User: How can a helical minibinder grip a surface that mixes acidic and small polar side chains with exposed leucines? The target is a flavodoxin-like fold domain-containing protein.

Target sequence: MEISVILAHPYPESFNHAIYQTVLETLKKNGHQIQAHNLYEEGFNPLLEGSELATGETSDLLVLQHRQEIKKAQGIVIIHPNWWGQPPAILKGWTDRVLRSGVAYQFAEGDDGSGVPEGLLVADTALVFNTSNTPEERELQVFGDPLERIWRDCVFDFCGIKNYYRKMFRVVASSTFDERRQWLEEVEGTISCYFPEDG

Starting binder: HNMTPAERRRARAQRKVDKYGAKLVKKNDKLMRKKMAVLDEAAREGGMSPKLAKKLAKVERQMKKAAAKTRKKAEKVLNKYLEENK

Modelled complex:
Amino acid sequence: MEISVILAHPYPESFNHAIYQTVLETLKKNGHQIQAHNLYEEGFNPLLEGSELATGETSDLLVLQHRQEIKKAQGIVIIHPNWWGQPPAILKGWTDRVLRSGVAYQFAEGDDGSGVPEGLLVADTALVFNTSNTPEERELQVFGDPLERIWRDCVFDFCGIKNYYRKMFRVVASSTFDERRQWLEEVEGTISCYFPEDG
Amino acid sequence: HNMTPAERRRARAQRKVDKYGAKLVKKNDKLMRKKMAVLDEAAREGGMSPKLAKKLAKVERQMKKAAAKTRKKAEKVLNKYLEENK
Repeated sequence: MEISVILAHPYPESFNHAIYQTVLETLKKNGHQIQAHNLYEEGFNPLLEGSELATGETSDLLVLQHRQEIKKAQGIVIIHPNWWGQPPAILKGWTDRVLRSGVAYQFAEGDDGSGVPEGLLVADTALVFNTSNTPEERELQVFGDPLERIWRDCVFDFCGIKNYYRKMFRVVASSTFDERRQWLEEVEGTISCYFPEDG
Repeated sequence: HNMTPAERRRARAQRKVDKYGAKLVKKNDKLMRKKMAVLDEAAREGGMSPKLAKKLAKVERQMKKAAAKTRKKAEKVLNKYLEENK
């Protein structure tokens, strides 16, 4: 399958990068074709320009490449930390610039925005791996886990993706080597469950 | 800094797409002024007549066509760039 993998973390030695490498290695082992992007490493520009709003088009070559790839993707994997209950700014910008009307969704001709849009993404499955330094009880009771609403409802369901799974690993800052090793084994198992080695 | 050959190829491709984008922005600005003129006339007439609605639809179709043409040109540049970097 064609799988798009998006990483948003600025530090190469982070646990987010370890998750990213495990995802890539497992997808390769299972015989999938990968379009992999480390947004910080690529210098992805997150700023949606006024001309993009006015015309619907982009002159940013990297954004155009991302748009072309995401339209063809049969699976999507996103990896990022929980920052302020949200994705990092660069990944939010990826959503803003890549998941555009005519790329990820569309409204019927003449719709004033009151209708239900048609999702255009052909991916069957989207997976999200998050990391957090907030204990589960505090995060759920105080903050309400807004990333679940963002990815499941606002992004993937809106864009027409039927199978969605998200896992947040907590608490990375205090985790042991053995805990992180077990979490990476879980990542490998999750990838093989959703993107198995069968043609 | 000194660019690698790959970075130079990317910069060249980016400059081509920038030129197409700049042309689209100029054309879109002209069409937007036409659109605003139709809307201003509708306001002076107290509503959108069938004649003005037809003018508006034509301008909007022209905007969409210009954007689609620009995207096609930009995608051709992108695809050539991607092939060169395999």

Expert: It has to cover the leucines while giving polar groups partners to replace the water they lose. The site includes a loop of target E57, T58, S59 and D60, followed by a helix bearing target L61, L62, L64, Q65 and Q68. The binder faces it with two helices. Every structure and outcome here is computed, with no binding measurement behind it.

User: Taking the start as the working design, what do A67Y and R71Y do?

Expert: The modelled interface deteriorates sharply. Both original residues, on the binder's second helix, touch target E57, and R71 forms a salt bridge with it. The mutant cannot be placed reliably, so lost charge pairing and crowding by the rings are only possible causes.

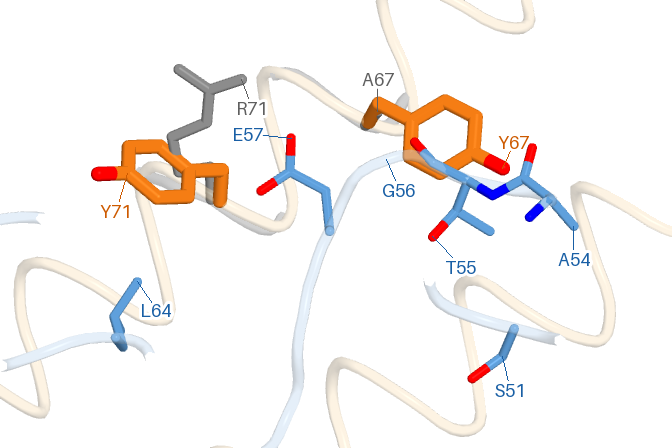
A67Y and R71Y overlaid on the earlier pose near target T55, E57 and L64, with old side chains gray, new ones orange and target residues blue. Throughout, dashed lines are the polar contacts of just the one model drawn; only those that persist from model to model count as bonds in the text.

User: What about A74T with E75A?

Expert: The predicted interface gets worse. Position 74 only grazes target L64 either way, while trimming binder E75 removes its contact with that leucine. Binder A67 also leaves target E57, and a new hydrogen bond from binder D18 to target S59 apparently does not compensate.

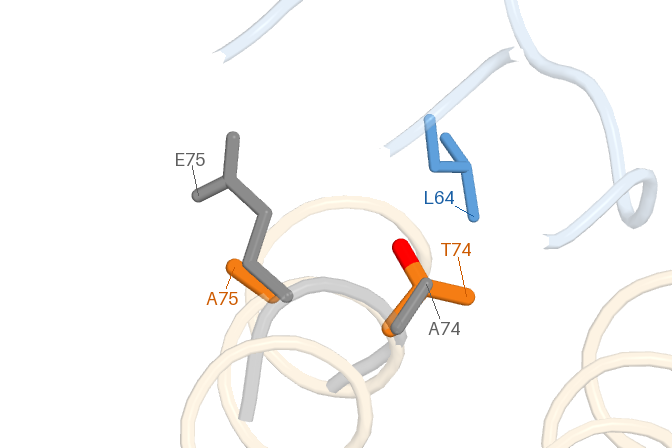
E75A and A74T beside target L64.

User: And V17Q with D18R, on the first helix?

Expert: There is a large deterioration in the model. Binder V17 originally rests against target S59, which D18 just brushes. Longer side chains may not fit so near the loop, but the mutant has no dependable pose to show this.

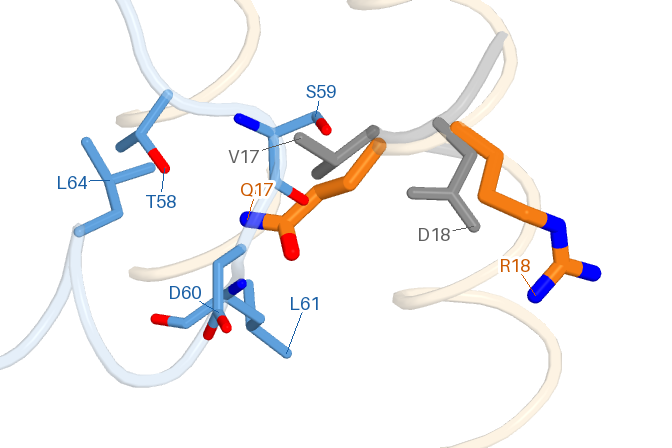
V17Q and D18R superimposed on the earlier pose near target S59, D60 and L61.

User: How do G21H and N28H fare?

Expert: The modelled interface improves, and this mutant becomes the working design. Binder G21 hardly reaches target S59, whereas H21 lies against target E57, T58 and S59 and hydrogen-bonds to target S51. Binder H28 keeps the contact with target T55 and adds target A54, though binder E75 slips off target L64. Histidine's polar ring plausibly fills space while suiting these polar surroundings, but neither change is tested alone.

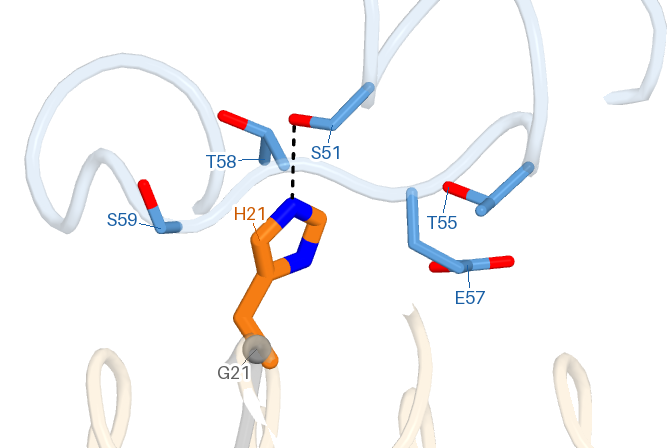
G21H among target S51, T55, E57, T58 and S59.

User: What happens with Q14I and R71K?

Expert: The prediction deteriorates badly. Binder Q14 hydrogen-bonds to the backbone of target S59 and L61, which an isoleucine side chain cannot do. Lysine keeps the charge of R71 but lacks the broad, forked group it offers target E57. With no trustworthy pose, either change could be responsible.

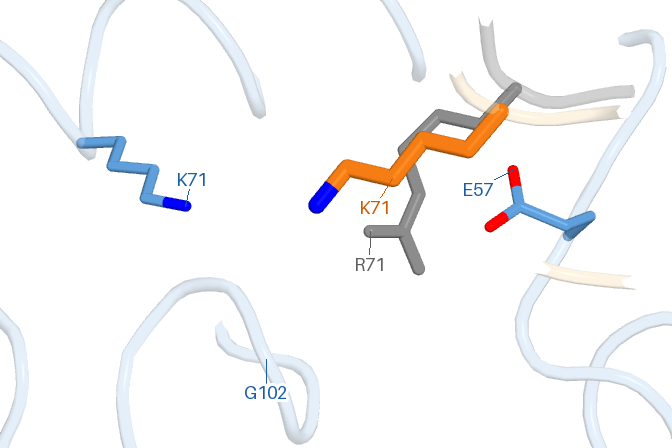
Binder R71K with target E57, K71 and G102.

User: What do R10F and D18K do?

Expert: They improve the modelled interface, and both are carried forward. On the first helix, R10 only skims target L61 and L62, while F10 settles against target L61. Position 18 stays at the fringe of target S59. An aromatic ring covering a leucine is an appealing explanation, although lysine might also suit the acidic surroundings.

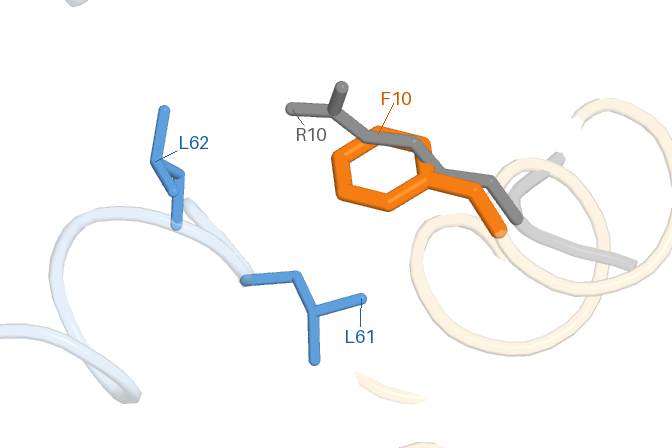
R10F beside target L61 and L62.

User: How about L24D and A67K?

Expert: The computed interface deteriorates. Binder L24 lies across target T55 and E57, which D24 scarcely reaches, and binder H28 loses target A54. Binder K67 does gain contact with target E57, but that seems not to offset lost packing and a negative charge placed near a glutamate.

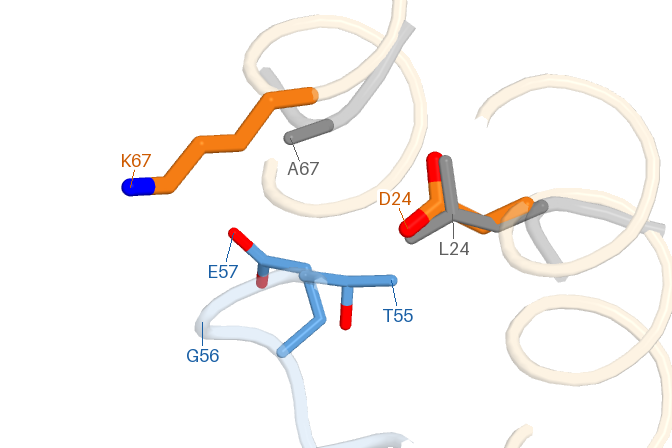
L24D and A67K around target T55, G56 and E57.

User: And A74M with N79D?

Expert: This pair improves the predicted interface and joins the working design. On the second helix, M74 lightly touches target E57, T58 and L64, where alanine only brushes the leucine. Binder D79 keeps asparagine's hydrogen bond to target Q68, perhaps more strongly as a charged acceptor. Binder H21 meanwhile trades its bond to target S51 for bonds to target T55 and the backbone of target E57.

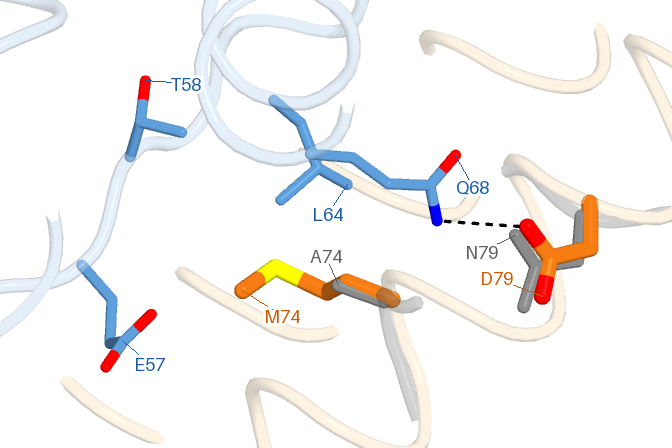
A74M and N79D with target E57, T58, L64 and Q68.

User: What comes of A13L and R71I?

Expert: The modelled interface deteriorates greatly. Binder A13 sits against target L61, where leucine may be too large, and isoleucine cannot reproduce the salt bridge from binder R71 to target E57. Both reasons are inferences, since the mutant's placement is uncertain.

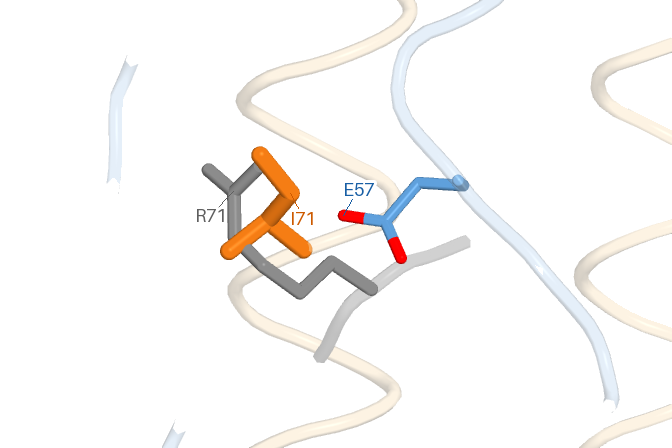
R71I beside target E57.

User: What about L39E and M74A?

Expert: The prediction is essentially unchanged, so the working design stays. Binder position 39 has no stable target contact either way. Restoring A74 leaves a faint touch on target L64, and binder H21 switches its hydrogen bonding back to target S51, suggesting that the two arrangements are comparable.

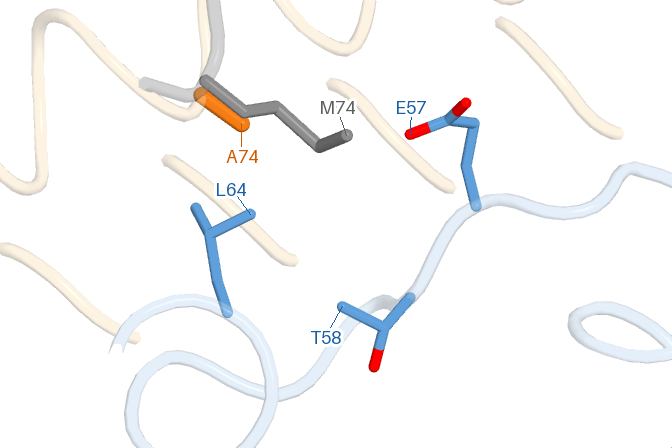
M74A near target E57, T58 and L64.

User: And N2H with M74A?

Expert: The modelled interface holds level, and neither change is kept. Binder position 2, in a loop, does not engage the target as either residue. A74 again gives up methionine's light contacts with target E57 and T58, and binder H21 makes the same switch.

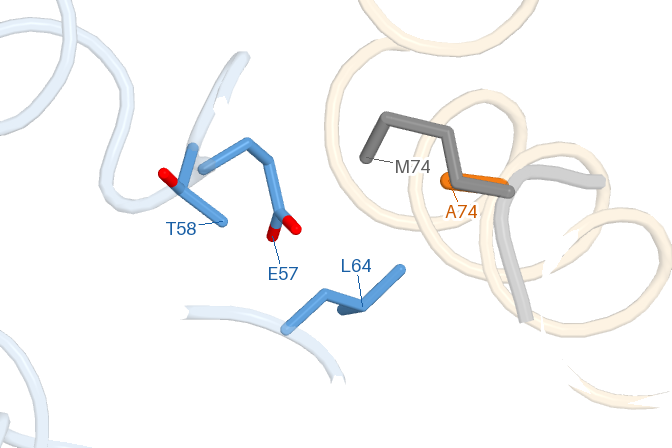
M74A with target E57, T58 and L64 alongside.

User: How do K64R and L78S turn out?

Expert: The interface deteriorates in the model. Binder R64 preserves lysine's salt bridge to target E109. Binder L78, however, nestles among target L61, L64, Q65 and Q68, while serine offers just a hydrogen bond to target Q68. Binder A13 and Y81 also lose target L61, so a loosened hydrophobic cluster is the likelier cause.

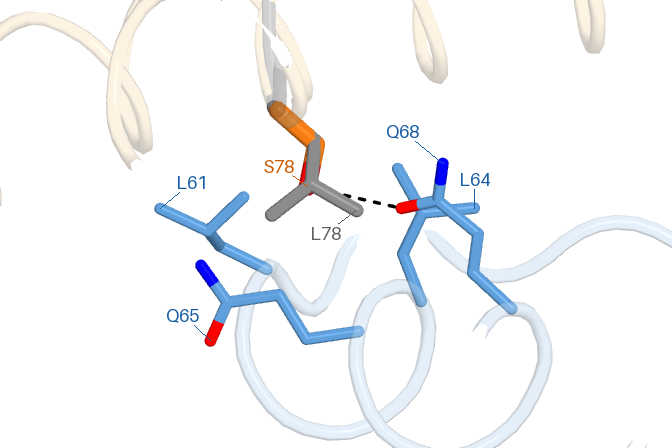
L78S facing target L61, L64, Q65 and Q68.

User: What do Y20I and M74A give?

Expert: They make no appreciable predicted difference and are not adopted. Neither residue at binder position 20 holds a target contact, and A74 behaves as before. Since M74 appears dispensable in three mutants, N79D probably accounts for the earlier gain, though it is never tested entirely alone.

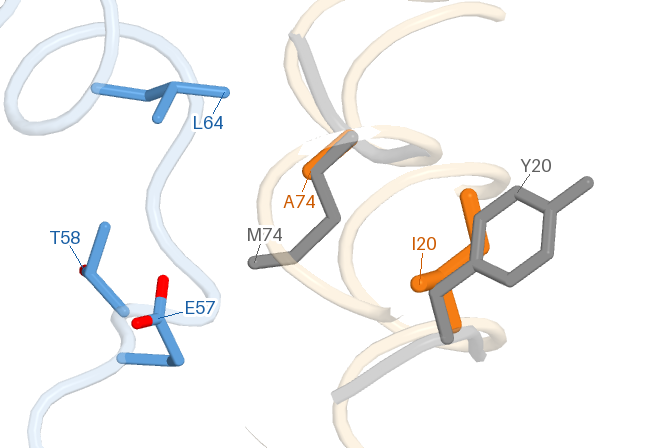
M74A and Y20I, with target E57, T58 and L64.

User: What about D79Q and L82Y?

Expert: The modelled interface deteriorates severely. Binder Q79 loses aspartate's hydrogen bond to target Q68. Near the end of the second helix, L82 only grazes target Q65 and Q68, whereas Y82 hydrogen-bonds to target E69. Binder F10 also loses target L62 and binder Y81 loses target L61, hinting at a shift away from the leucines.

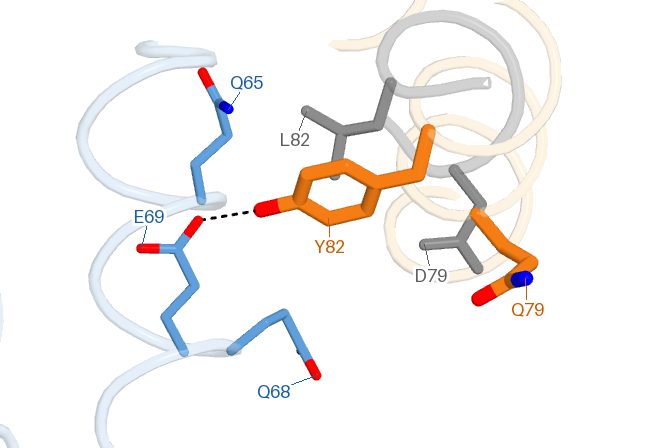
L82Y and D79Q near target Q65, Q68 and E69.

User: And V17W with Y81Q?

Expert: A steep deterioration is predicted. Binder V17 fits against target S59, and binder Y81 covers target L61. Tryptophan may crowd the loop while glutamine removes aromatic cover, but no reliable pose emerges to separate these effects.

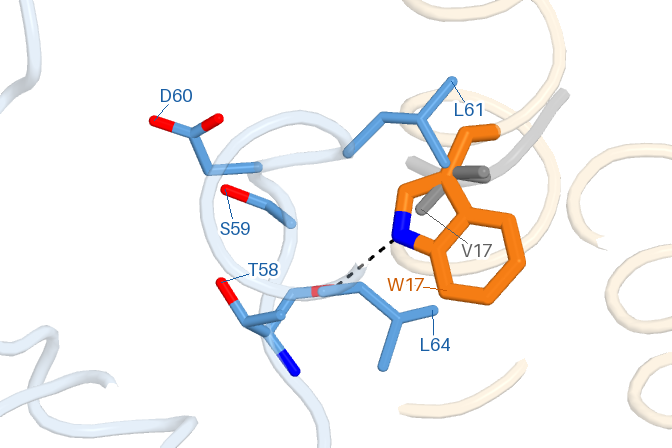
V17W by target T58, S59, D60, L61 and L64.

User: What happens with A67S and R71Y?

Expert: The modelled interface deteriorates, leaving the working design as it is. Binder S67 adds a hydrogen bond to the backbone of target T55, which alanine hardly touches. Binder Y71 leans on target E57 and L64 but forms no salt bridge, and binder H21 loses its bond to target T55. The new contacts seem a poor substitute for arginine's charge pairing.

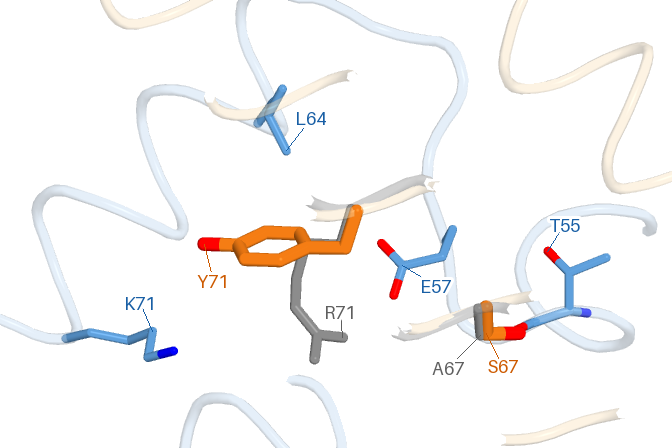
Binder R71Y and A67S with target T55, E57, L64 and K71.

User: Which design comes out best overall?

Expert: The one carrying R10F, D18K, G21H, N28H, A74M and N79D, whose modelled interface is confidently placed and greatly improved over the start.

Final binder: HNMTPAERRFARAQRKVKKYHAKLVKKHDKLMRKKMAVLDEAAREGGMSPKLAKKLAKVERQMKKAAAKTRKKMEKVLDKYLEENK

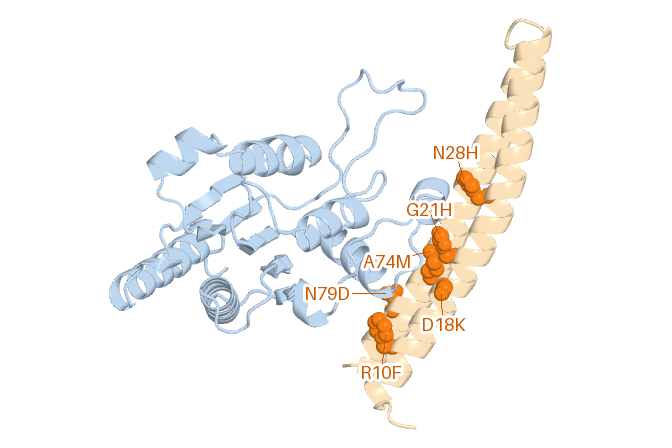
The whole final complex, with the target pale blue, the binder pale orange and side chains that differ from the start as orange spheres.

User: So what does this target want from a binder?

Expert: The predictions favor nonpolar cover for target L61 and its neighbors, supplied by aromatic F10 and Y81, small A13 and aliphatic L78 on the binder. Beside that cluster, binder D79 provides a short hydrogen-bond acceptor for target Q68.

Along the polar stretch, they favor binder Q14 bonding to the loop backbone, compact V17 against target S59, histidines at 21 and 28, and L24 across target T55 and E57. Binder R71 pairs with target E57, and a positive residue at binder position 64 meets target E109. Binder positions 2, 20, 39 and 74 appear tolerant of the changes tried.

The predictions argue against replacing binder R71, since every mutant that does so fares worse, even with lysine. They also disfavor enlarging binder A13 or V17, putting short polar residues in place of L24 or L78, and giving up the hydrogen bonds of Q14 or D79. Because the changes come in pairs, each of these warnings is an inference.